Mutations in a nanobody against a YdeI/OmpD-associated family protein

The target is a YdeI/OmpD-associated family protein from bacteria, and the binder is a nanobody. Residues are numbered sequentially along each chain.

Target sequence: MQAAKRLSKVPRYIQDALKKRPAARRQFESLAPSHRRRYVMWIDSTKRQETKVPRLEQALRLLTAGKQLGLK

Starting nanobody sequence, the first working design: QVQLVESGGGLVQAGGSLRLSCGASGTDLSKYITGWYRQASGKQRELVASIVSEENTIYADSVKGRFTISRDNAKNTVYLQMNSLKPEDTAVYYCKAIDLSGVEPKAYWGQGTQVTVSS

In silico complex, binder last:
Amino acid sequence: MQAAKRLSKVPRYIQDALKKRPAARRQFESLAPSHRRRYVMWIDSTKRQETKVPRLEQALRLLTAGKQLGLK
Amino acid sequence: QVQLVESGGGLVQAGGSLRLSCGASGTDLSKYITGWYRQASGKQRELVASIVSEENTIYADSVKGRFTISRDNAKNTVYLQMNSLKPEDTAVYYCKAIDLSGVEPKAYWGQGTQVTVSS
């Protein structure tokens, strides 16, 4: 039983993809905690597993370019 | 010049197996997100499986438990092992690799290999 989730618990597939891409990782780590959480939720919240791949690809592209995810 | 070449497609009976290979030249696939896509006649191309990092794979729900994607870095080749094949798996299968290390993403596709599953 987990009492509460820790701040920005990043799924392993996202963490490992960032590990391979230092520029994207640095940009991601520079985000405020709430922005990191929203980024992760946008990638990981979909129930269709196949949607996670294009979302991860877009996230990595934007982070590498130093651009923010345009959520709203 | 990056090239991806698929092989291993063909005609197989339902319940059978095939192994697809995607050999890469002109680059090292280990820096790419790689995957297999398929397109059935009259339908949109859809993801089948992807290696998003060395230890992380994602499968479409329709193939999970039947298909396995893997990569052999020494051979610079990505595989798709397809077991328990069904007629609905009939499609042209495409290999994709995308390089996201630069500001401009570069995606590469193979020419496709036909898989036909007869009942």

All structures and outcomes here are computed, not measured: the effects on binding are plausible, but they remain predictions.

The first mutant carries V52I/N56G, two mutations in the binder's CDR2. One lengthens an aliphatic side chain and the other removes a polar one. Does the pair help or hurt?

Prediction: predicted affinity decreases, and the working design stays as it is. In that design V52 packs against the target's Y13 and L56, while N56 lies against R12 and Y13 and hydrogen-bonds to D16. The mutant has no reliably modelled placement for either new residue. Glycine has no side chain with which to keep N56's contacts, which may be the cost, but the two mutations are not separated here.

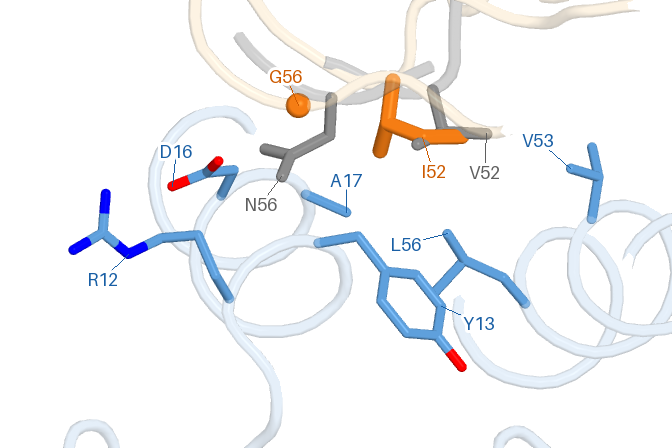
Close-up of V52I/N56G with target residues R12, Y13, D16, A17, V53 and L56; the old side chains are gray, the new ones orange and the target's residues blue. Only one of the repeated predictions is pictured each time, with dashes for its possible hydrogen bonds; the text counts only contacts that most of the models share.

Next, S101F/V103W puts two large aromatic side chains into CDR3, in place of a small polar residue and a modest aliphatic one. What does the added bulk do?

Prediction: the modelled interface deteriorates badly, so the mutant is set aside. The original residues sit at the margin of the contact: S101 only grazes the target's T64, and V103 lightly touches T64 and A65. Where F101 and W103 would go is not modelled with confidence. A likely reason for the drop is size, since the loop may not have room for two big rings here.

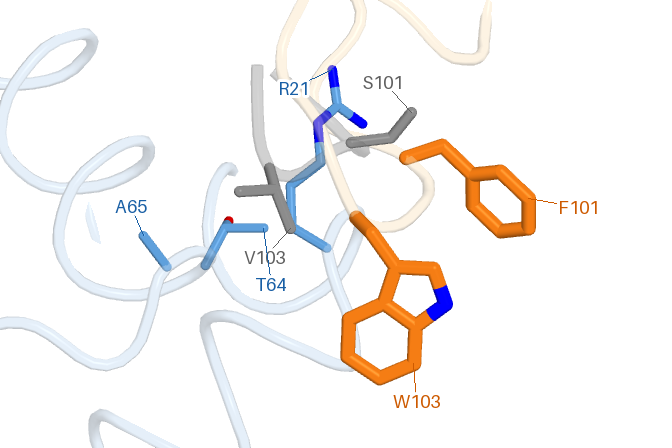
Close-up of S101F/V103W with target residues R21, T64 and A65.

In E55R/P105Y, a CDR2 glutamate becomes a positively charged arginine and a CDR3 proline becomes tyrosine. Is the charge reversal, together with the new aromatic ring, an improvement?

Prediction: this mutant is expected to hurt, and the working design is kept. E55 sits near the target's D16, negative beside negative, so an arginine looks attractive on paper. P105 packs against the target's R61. No trustworthy position emerges for R55 or Y105, so the hoped-for attraction to D16 cannot be confirmed. The contacts do not explain the loss, and either mutation could be behind it.

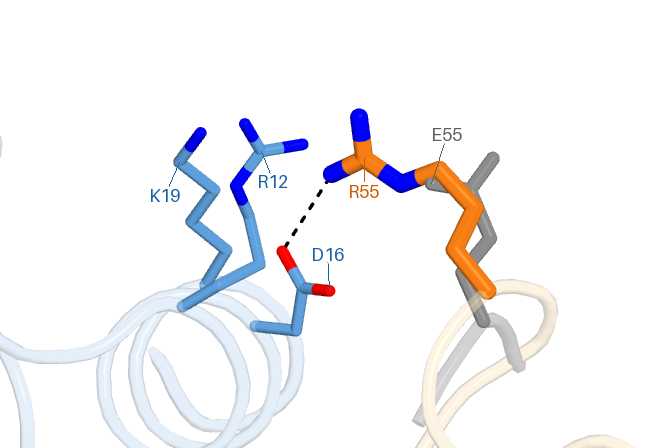
Close-up of E55R with target residues R12, D16 and K19.

L100D/S101G changes two neighbors in CDR3: a leucine becomes a negatively charged aspartate, and a serine becomes glycine. How does the loop's grip fare?

Prediction: predicted affinity falls steeply, and the mutant is not adopted. L100 packs on the target's E57, L60 and R61, and its backbone hydrogen-bonds to T64; S101 makes only slight contact with T64. The new residues have no dependable modelled pose. The probable problem is D100, which gives up a nonpolar side chain beside L60 and brings a negative charge toward E57, though S101G may contribute.

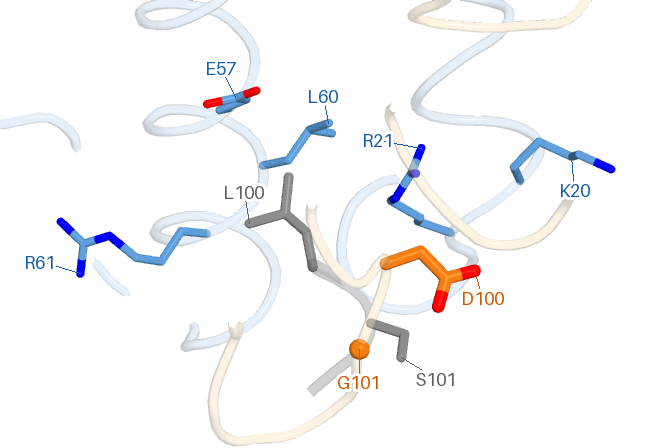
Close-up of L100D/S101G, laid onto the earlier design's pose, with target residues K20, R21, E57, L60 and R61.

S53K/G102D adds a long, positively charged side chain in CDR2 and a negatively charged one at a CDR3 glycine. Do the new charges find partners?

Prediction: the modelled interface becomes far worse, so the working design stands. S53 packs against the target's D16, which might seem to invite a lysine, and G102 just brushes T64. Yet neither K53 nor D102 is placed with confidence. One possible reason is size, as lysine is much longer than the serine it replaces, but the share of each mutation is unknown.

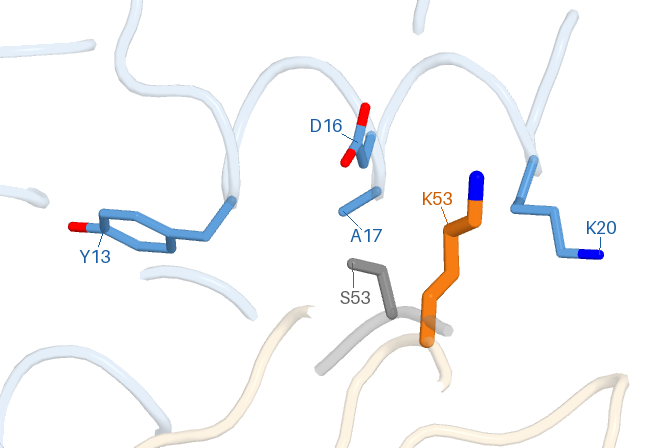
Close-up of S53K, laid onto the earlier design's pose, with target residues Y13, D16, A17 and K20.

K31M/P105E removes a positive charge from CDR1 and adds a negative one in CDR3. Is that a good trade?

Prediction: the mutant is expected to hurt a great deal, and it is dropped. K31 has only marginal contact with the target's R21, while P105 packs on R61. A glutamate at 105 could in principle attract R61, but the model gives no firm position for it or for M31. Perhaps the target's E57, also negative and close to R61, offsets that attraction. The pairing with K31M leaves this unsettled.

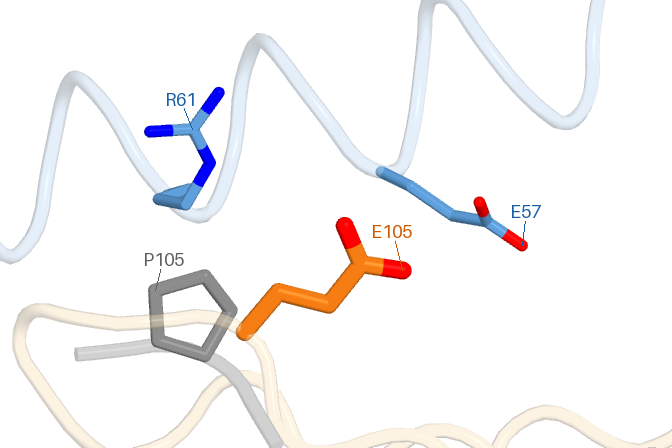
Close-up of P105E with target residues E57 and R61.

N56G/P105M combines the CDR2 glycine already seen with a long, nonpolar methionine in CDR3. What happens when these two meet?

Prediction: predicted affinity increases, and this mutant becomes the working design. N56's packing on R12 and Y13 and its hydrogen bond to D16 disappear, and G56 holds no lasting contact. M105, however, packs on the target's R21, E57, L60 and R61, where P105 reached only R61, and its backbone hydrogen-bonds to R61. The binder also shifts: S53 now hydrogen-bonds to D16, E55 forms a salt bridge with R12, and L100 moves off E57 and L60 onto K20. Methionine's longer nonpolar side chain probably helps, but the gain belongs to the pair.

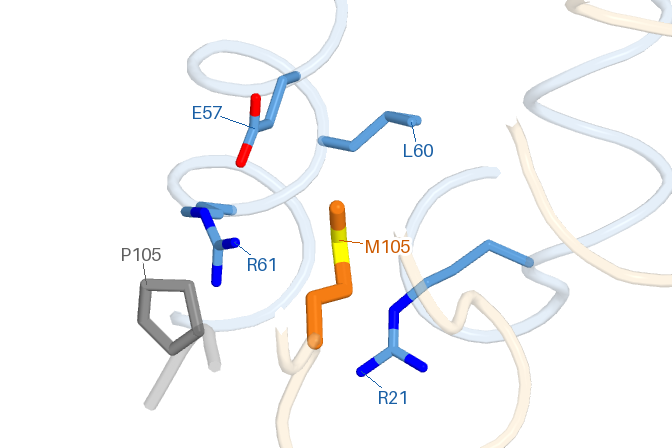
Close-up of P105M with target residues R21, E57, L60 and R61.

On this new working design, V52I/V103E lengthens the CDR2 valine and puts a negative charge in CDR3. Does either region respond?

Prediction: predicted affinity is essentially unchanged, so the mutations are not carried forward. I52 keeps V52's packing on the target's Y13 and L56 but loses a backbone hydrogen bond to K20. At 103 the contact is a backbone hydrogen bond to R21, and it survives the change to glutamate. That makes sense, since the side chain does not make this bond.

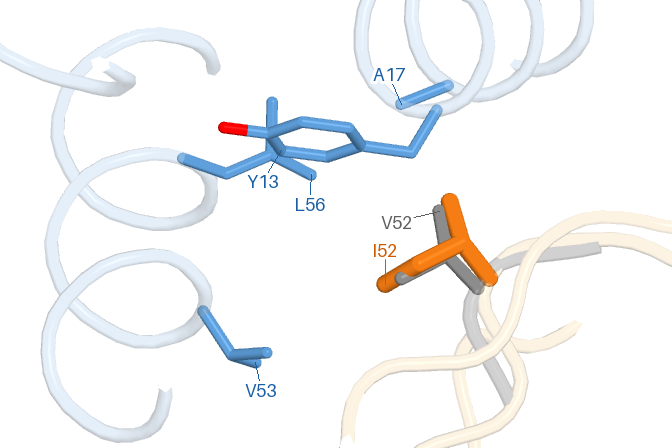
Close-up of V52I with target residues Y13, A17, V53 and L56.

V52I/I58M alters two nonpolar CDR2 residues, giving one more bulk and the other a longer, more flexible side chain. Is more reach better?

Prediction: the modelled interface comes out level, and the working design stays. I52 adds V53 to the contacts with Y13 and L56, again without V52's backbone hydrogen bond to K20. M58 touches the target's Y13 and K52 as well as the Q49 and V53 that I58 already packs against. The lost hydrogen bond may cancel what the wider packing brings.

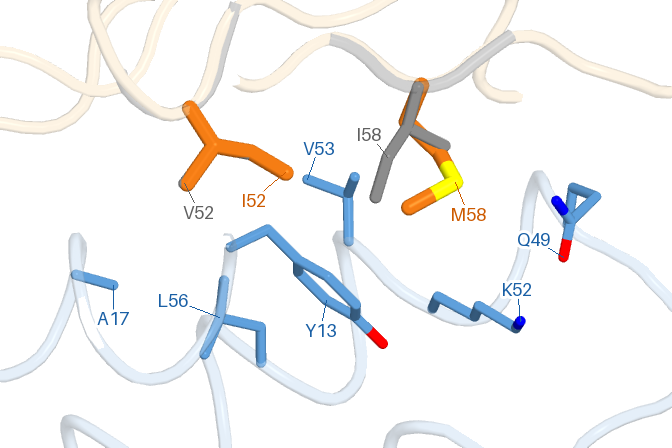
Close-up of V52I/I58M with target residues Y13, A17, Q49, K52, V53 and L56.

K31N/V52I pairs the same CDR2 isoleucine with a CDR1 change from charged lysine to neutral, polar asparagine. Does the new partner matter?

Prediction: the mutant is expected to help, and it becomes the working design. K31 only skims the target's K20, whereas the side chain of N31 hydrogen-bonds to K20's backbone. I52 packs on Y13, A17 and L56, though V52's backbone hydrogen bond to K20 is lost and the binder's R71 now lies near K20 with the same charge. Replacing a lysine that faces another lysine is a plausible source of the gain. V52I made no difference beside other partners, which points toward N31 without proving it.

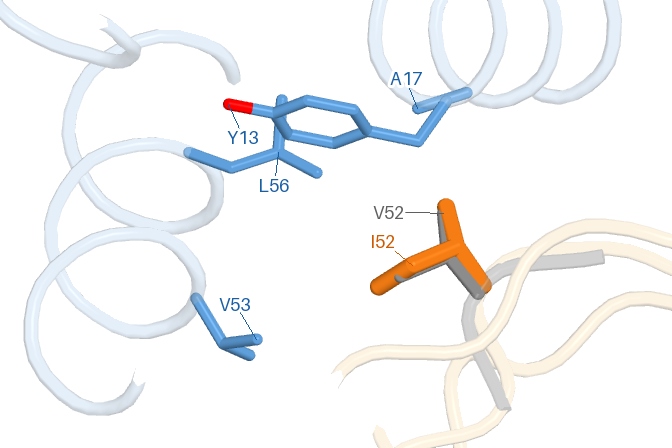
Close-up of V52I with target residues Y13, A17, V53 and L56.

S30I/I58M makes a polar CDR1 residue nonpolar and brings the CDR2 methionine back. How does the updated working design take it?

Prediction: predicted affinity decreases, and neither mutation is kept. Position 30 retains its backbone hydrogen bond to the target's K20. M58 holds on to Y13, Q49 and V53 and adds K52, and M105 gains packing on E57, but N31's hydrogen bond to the backbone of K20 is gone. An oily isoleucine next to a charged lysine may be unfavorable, although I58M could equally be involved.

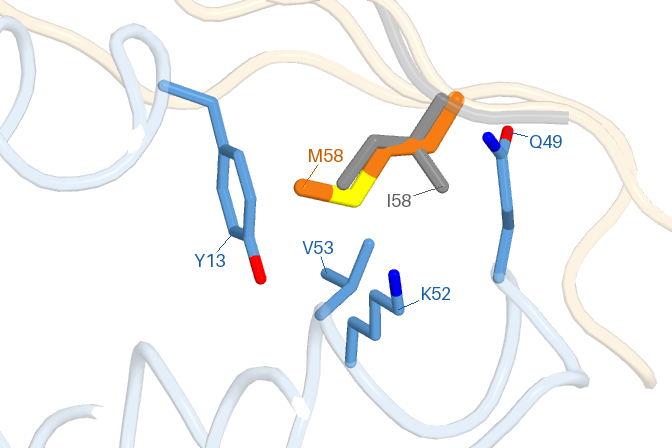
Close-up of I58M with target residues Y13, Q49, K52 and V53.

E104Y/A107E works on CDR3, swapping a negative charge for an aromatic ring at one position and adding a negative charge at another. Does the rearrangement pay?

Prediction: the modelled interface neither gains nor loses appreciably, and the mutant goes no further. Residue 104 makes only glancing contact with the target's R21 before and after. A107 lightly touches E57 and R61, and E107 does no more than touch R61. M105 gains packing on E57. With so little altered at the two mutated positions, a flat result is unsurprising.

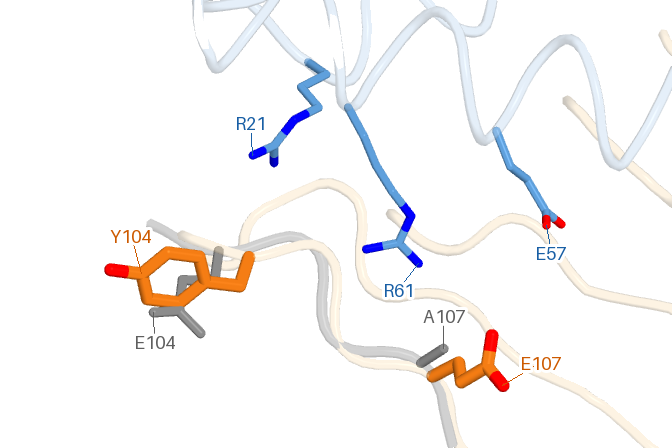
Close-up of E104Y/A107E with target residues R21, E57 and R61.

I58M/E104Y joins the CDR2 methionine to the CDR3 tyrosine. Each has appeared before with another partner; what do they do together?

Prediction: predicted affinity drops sharply, leaving the working design in place. M58 exchanges I58's contact with the target's Q49 for one with K52, while keeping Y13 and V53. Y104 still barely meets R21. Elsewhere, N31 loses its hydrogen bond to K20's backbone and I52 loses its packing on L56, while M105 gains E57. The lost contacts fit the direction of the change, but they do not clearly account for its size.

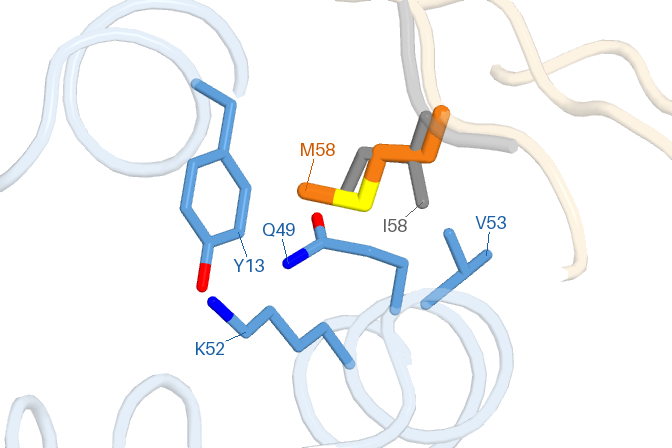
Close-up of I58M with target residues Y13, Q49, K52 and V53.

I98V/A107E trims a nonpolar CDR3 side chain and brings back the glutamate at 107. Does this glutamate behave differently with a smaller residue at 98?

Prediction: the modelled interface improves, and the mutant is taken as the new working design. I98 packs on the target's E57, whereas V98 only lightly touches E57 and R61. E107 now forms a salt bridge with R61, despite lying near the like-charged E57, and M105 packs on E57 too. The attraction between E107 and R61 is the likeliest benefit. A107E formed no such bridge beside E104Y, so the credit stays with the pair.

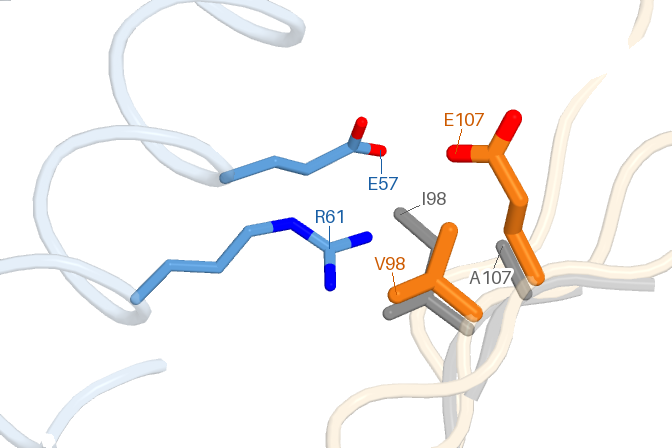
Close-up of I98V/A107E with target residues E57 and R61.

S30D/I33L changes CDR1, adding a negative charge and reshaping an aliphatic side chain. Can this loop contribute more?

Prediction: predicted affinity holds steady, so the working design is retained. D30 keeps the backbone hydrogen bond to the target's K20, and L33 packs on E57, where I33 had only loose contacts with V53, L56, E57 and L60. I52 picks up D16 and K20 but leaves L56, E55 packs on R12, and N31 loses its hydrogen bond to K20's backbone. E46 also moves away from the like-charged E50. The gains and losses may simply balance.

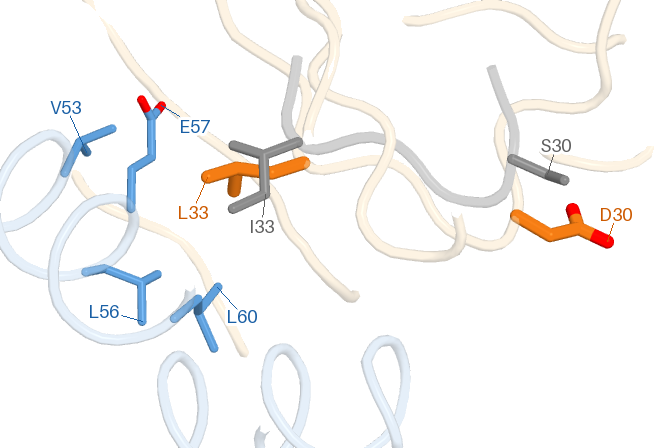
Close-up of S30D/I33L with target residues V53, L56, E57 and L60.

L100I/G102I sets two branched nonpolar residues into CDR3, one replacing leucine and one replacing glycine. Does the loop benefit?

Prediction: the mutant is expected to hurt, and it is rejected. I100 packs on the target's A17 and L60 as well as the K20 that L100 already contacts. Both positions keep their backbone hydrogen bonds to R21, and E104's backbone gains one to R61. N31's bond to the backbone of K20 is lost. Most of these contacts look favorable, so they do not explain the result; the bulk added at glycine 102 may strain the loop.

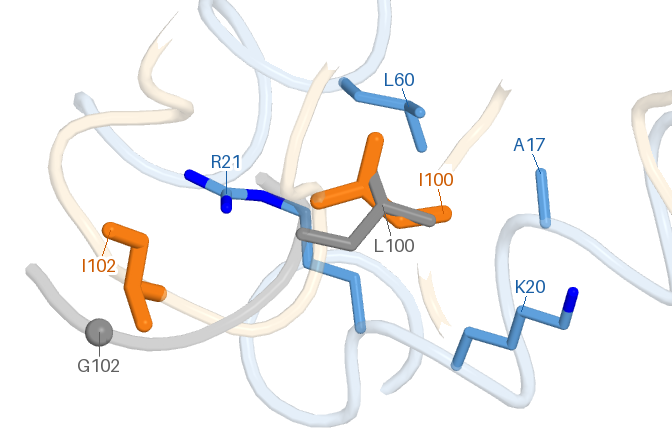
Close-up of L100I/G102I with target residues A17, K20, R21 and L60.

S53A/Y59L removes a hydroxyl group from each of two CDR2 residues, leaving nonpolar side chains. Are those polar groups needed?

Prediction: predicted affinity stays about where it was, and the working design is unchanged. S53 packs on and hydrogen-bonds to the target's D16; A53 loses the bond but packs on D16 and K20. Residue 59 barely touches Q49 in either form. G56's backbone gains a hydrogen bond to D16, which may compensate. I33 packs on L56, while around K20 N31 exchanges its backbone bond for another hydrogen bond, S30's backbone bond is lost and R71 moves away.

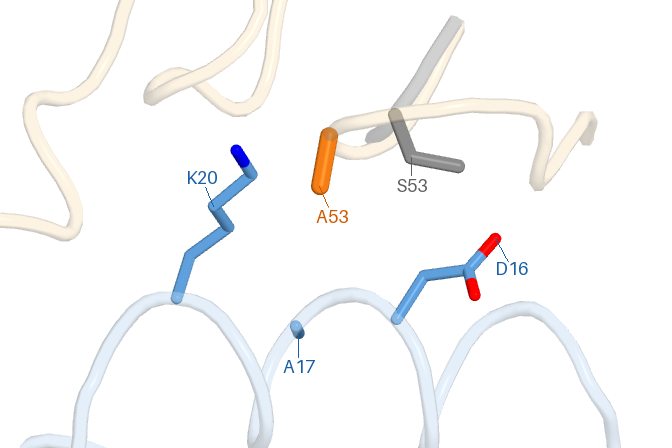
Close-up of S53A with target residues D16, A17 and K20.

The overall best is therefore the working design set by I98V/A107E. It differs from the start by K31N, V52I, N56G, I98V, P105M and A107E, and its predicted affinity is far better than the start's, with a confidently modelled interface.

Final nanobody sequence: QVQLVESGGGLVQAGGSLRLSCGASGTDLSNYITGWYRQASGKQRELVASIISEEGTIYADSVKGRFTISRDNAKNTVYLQMNSLKPEDTAVYYCKAVDLSGVEMKEYWGQGTQVTVSS

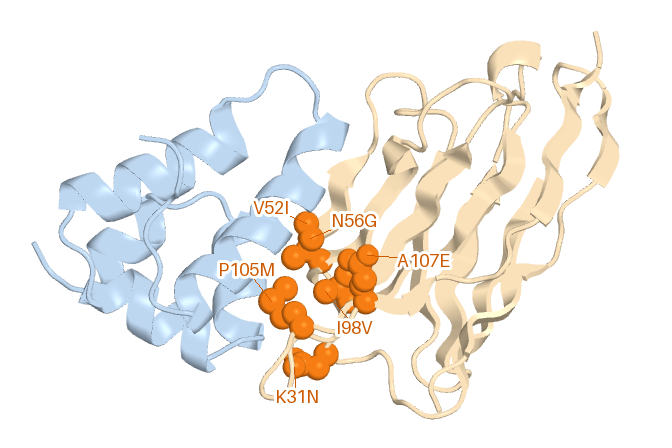
The whole final complex, with the target pale blue, the binder pale orange and the side chains that differ from the start shown as orange spheres.

What does this target want from a binder? The predictions favor nonpolar CDR2 side chains against the patch formed by Y13, A17, V53 and L56. Isoleucine suits position 52, and isoleucine is the safer choice at 58, where methionine never brought a gain and twice accompanied a loss. Position 53, facing D16, accepts serine or alanine, while lysine there came with a large loss. Glycine at 56 can work, but its value depends on what accompanies it.

Near K20, a neutral polar residue at 31 looks better than lysine. In CDR3, a long nonpolar side chain at 105 seems to suit the surface around R21, E57, L60 and R61; tyrosine and glutamate there both appeared in losing pairs. Leucine is best kept at 100, and glycine at 102, since every replacement tried at either came with a loss. A glutamate at 107 can pair with R61, though only one of its two settings produced that bridge. K96, never varied, holds a salt bridge with E57.

What to avoid is bulky aromatic residues at 101 and 103 together, and negative charge at 100, close to E57. Most mutations were tried in pairs, so these preferences are guides to test rather than settled rules.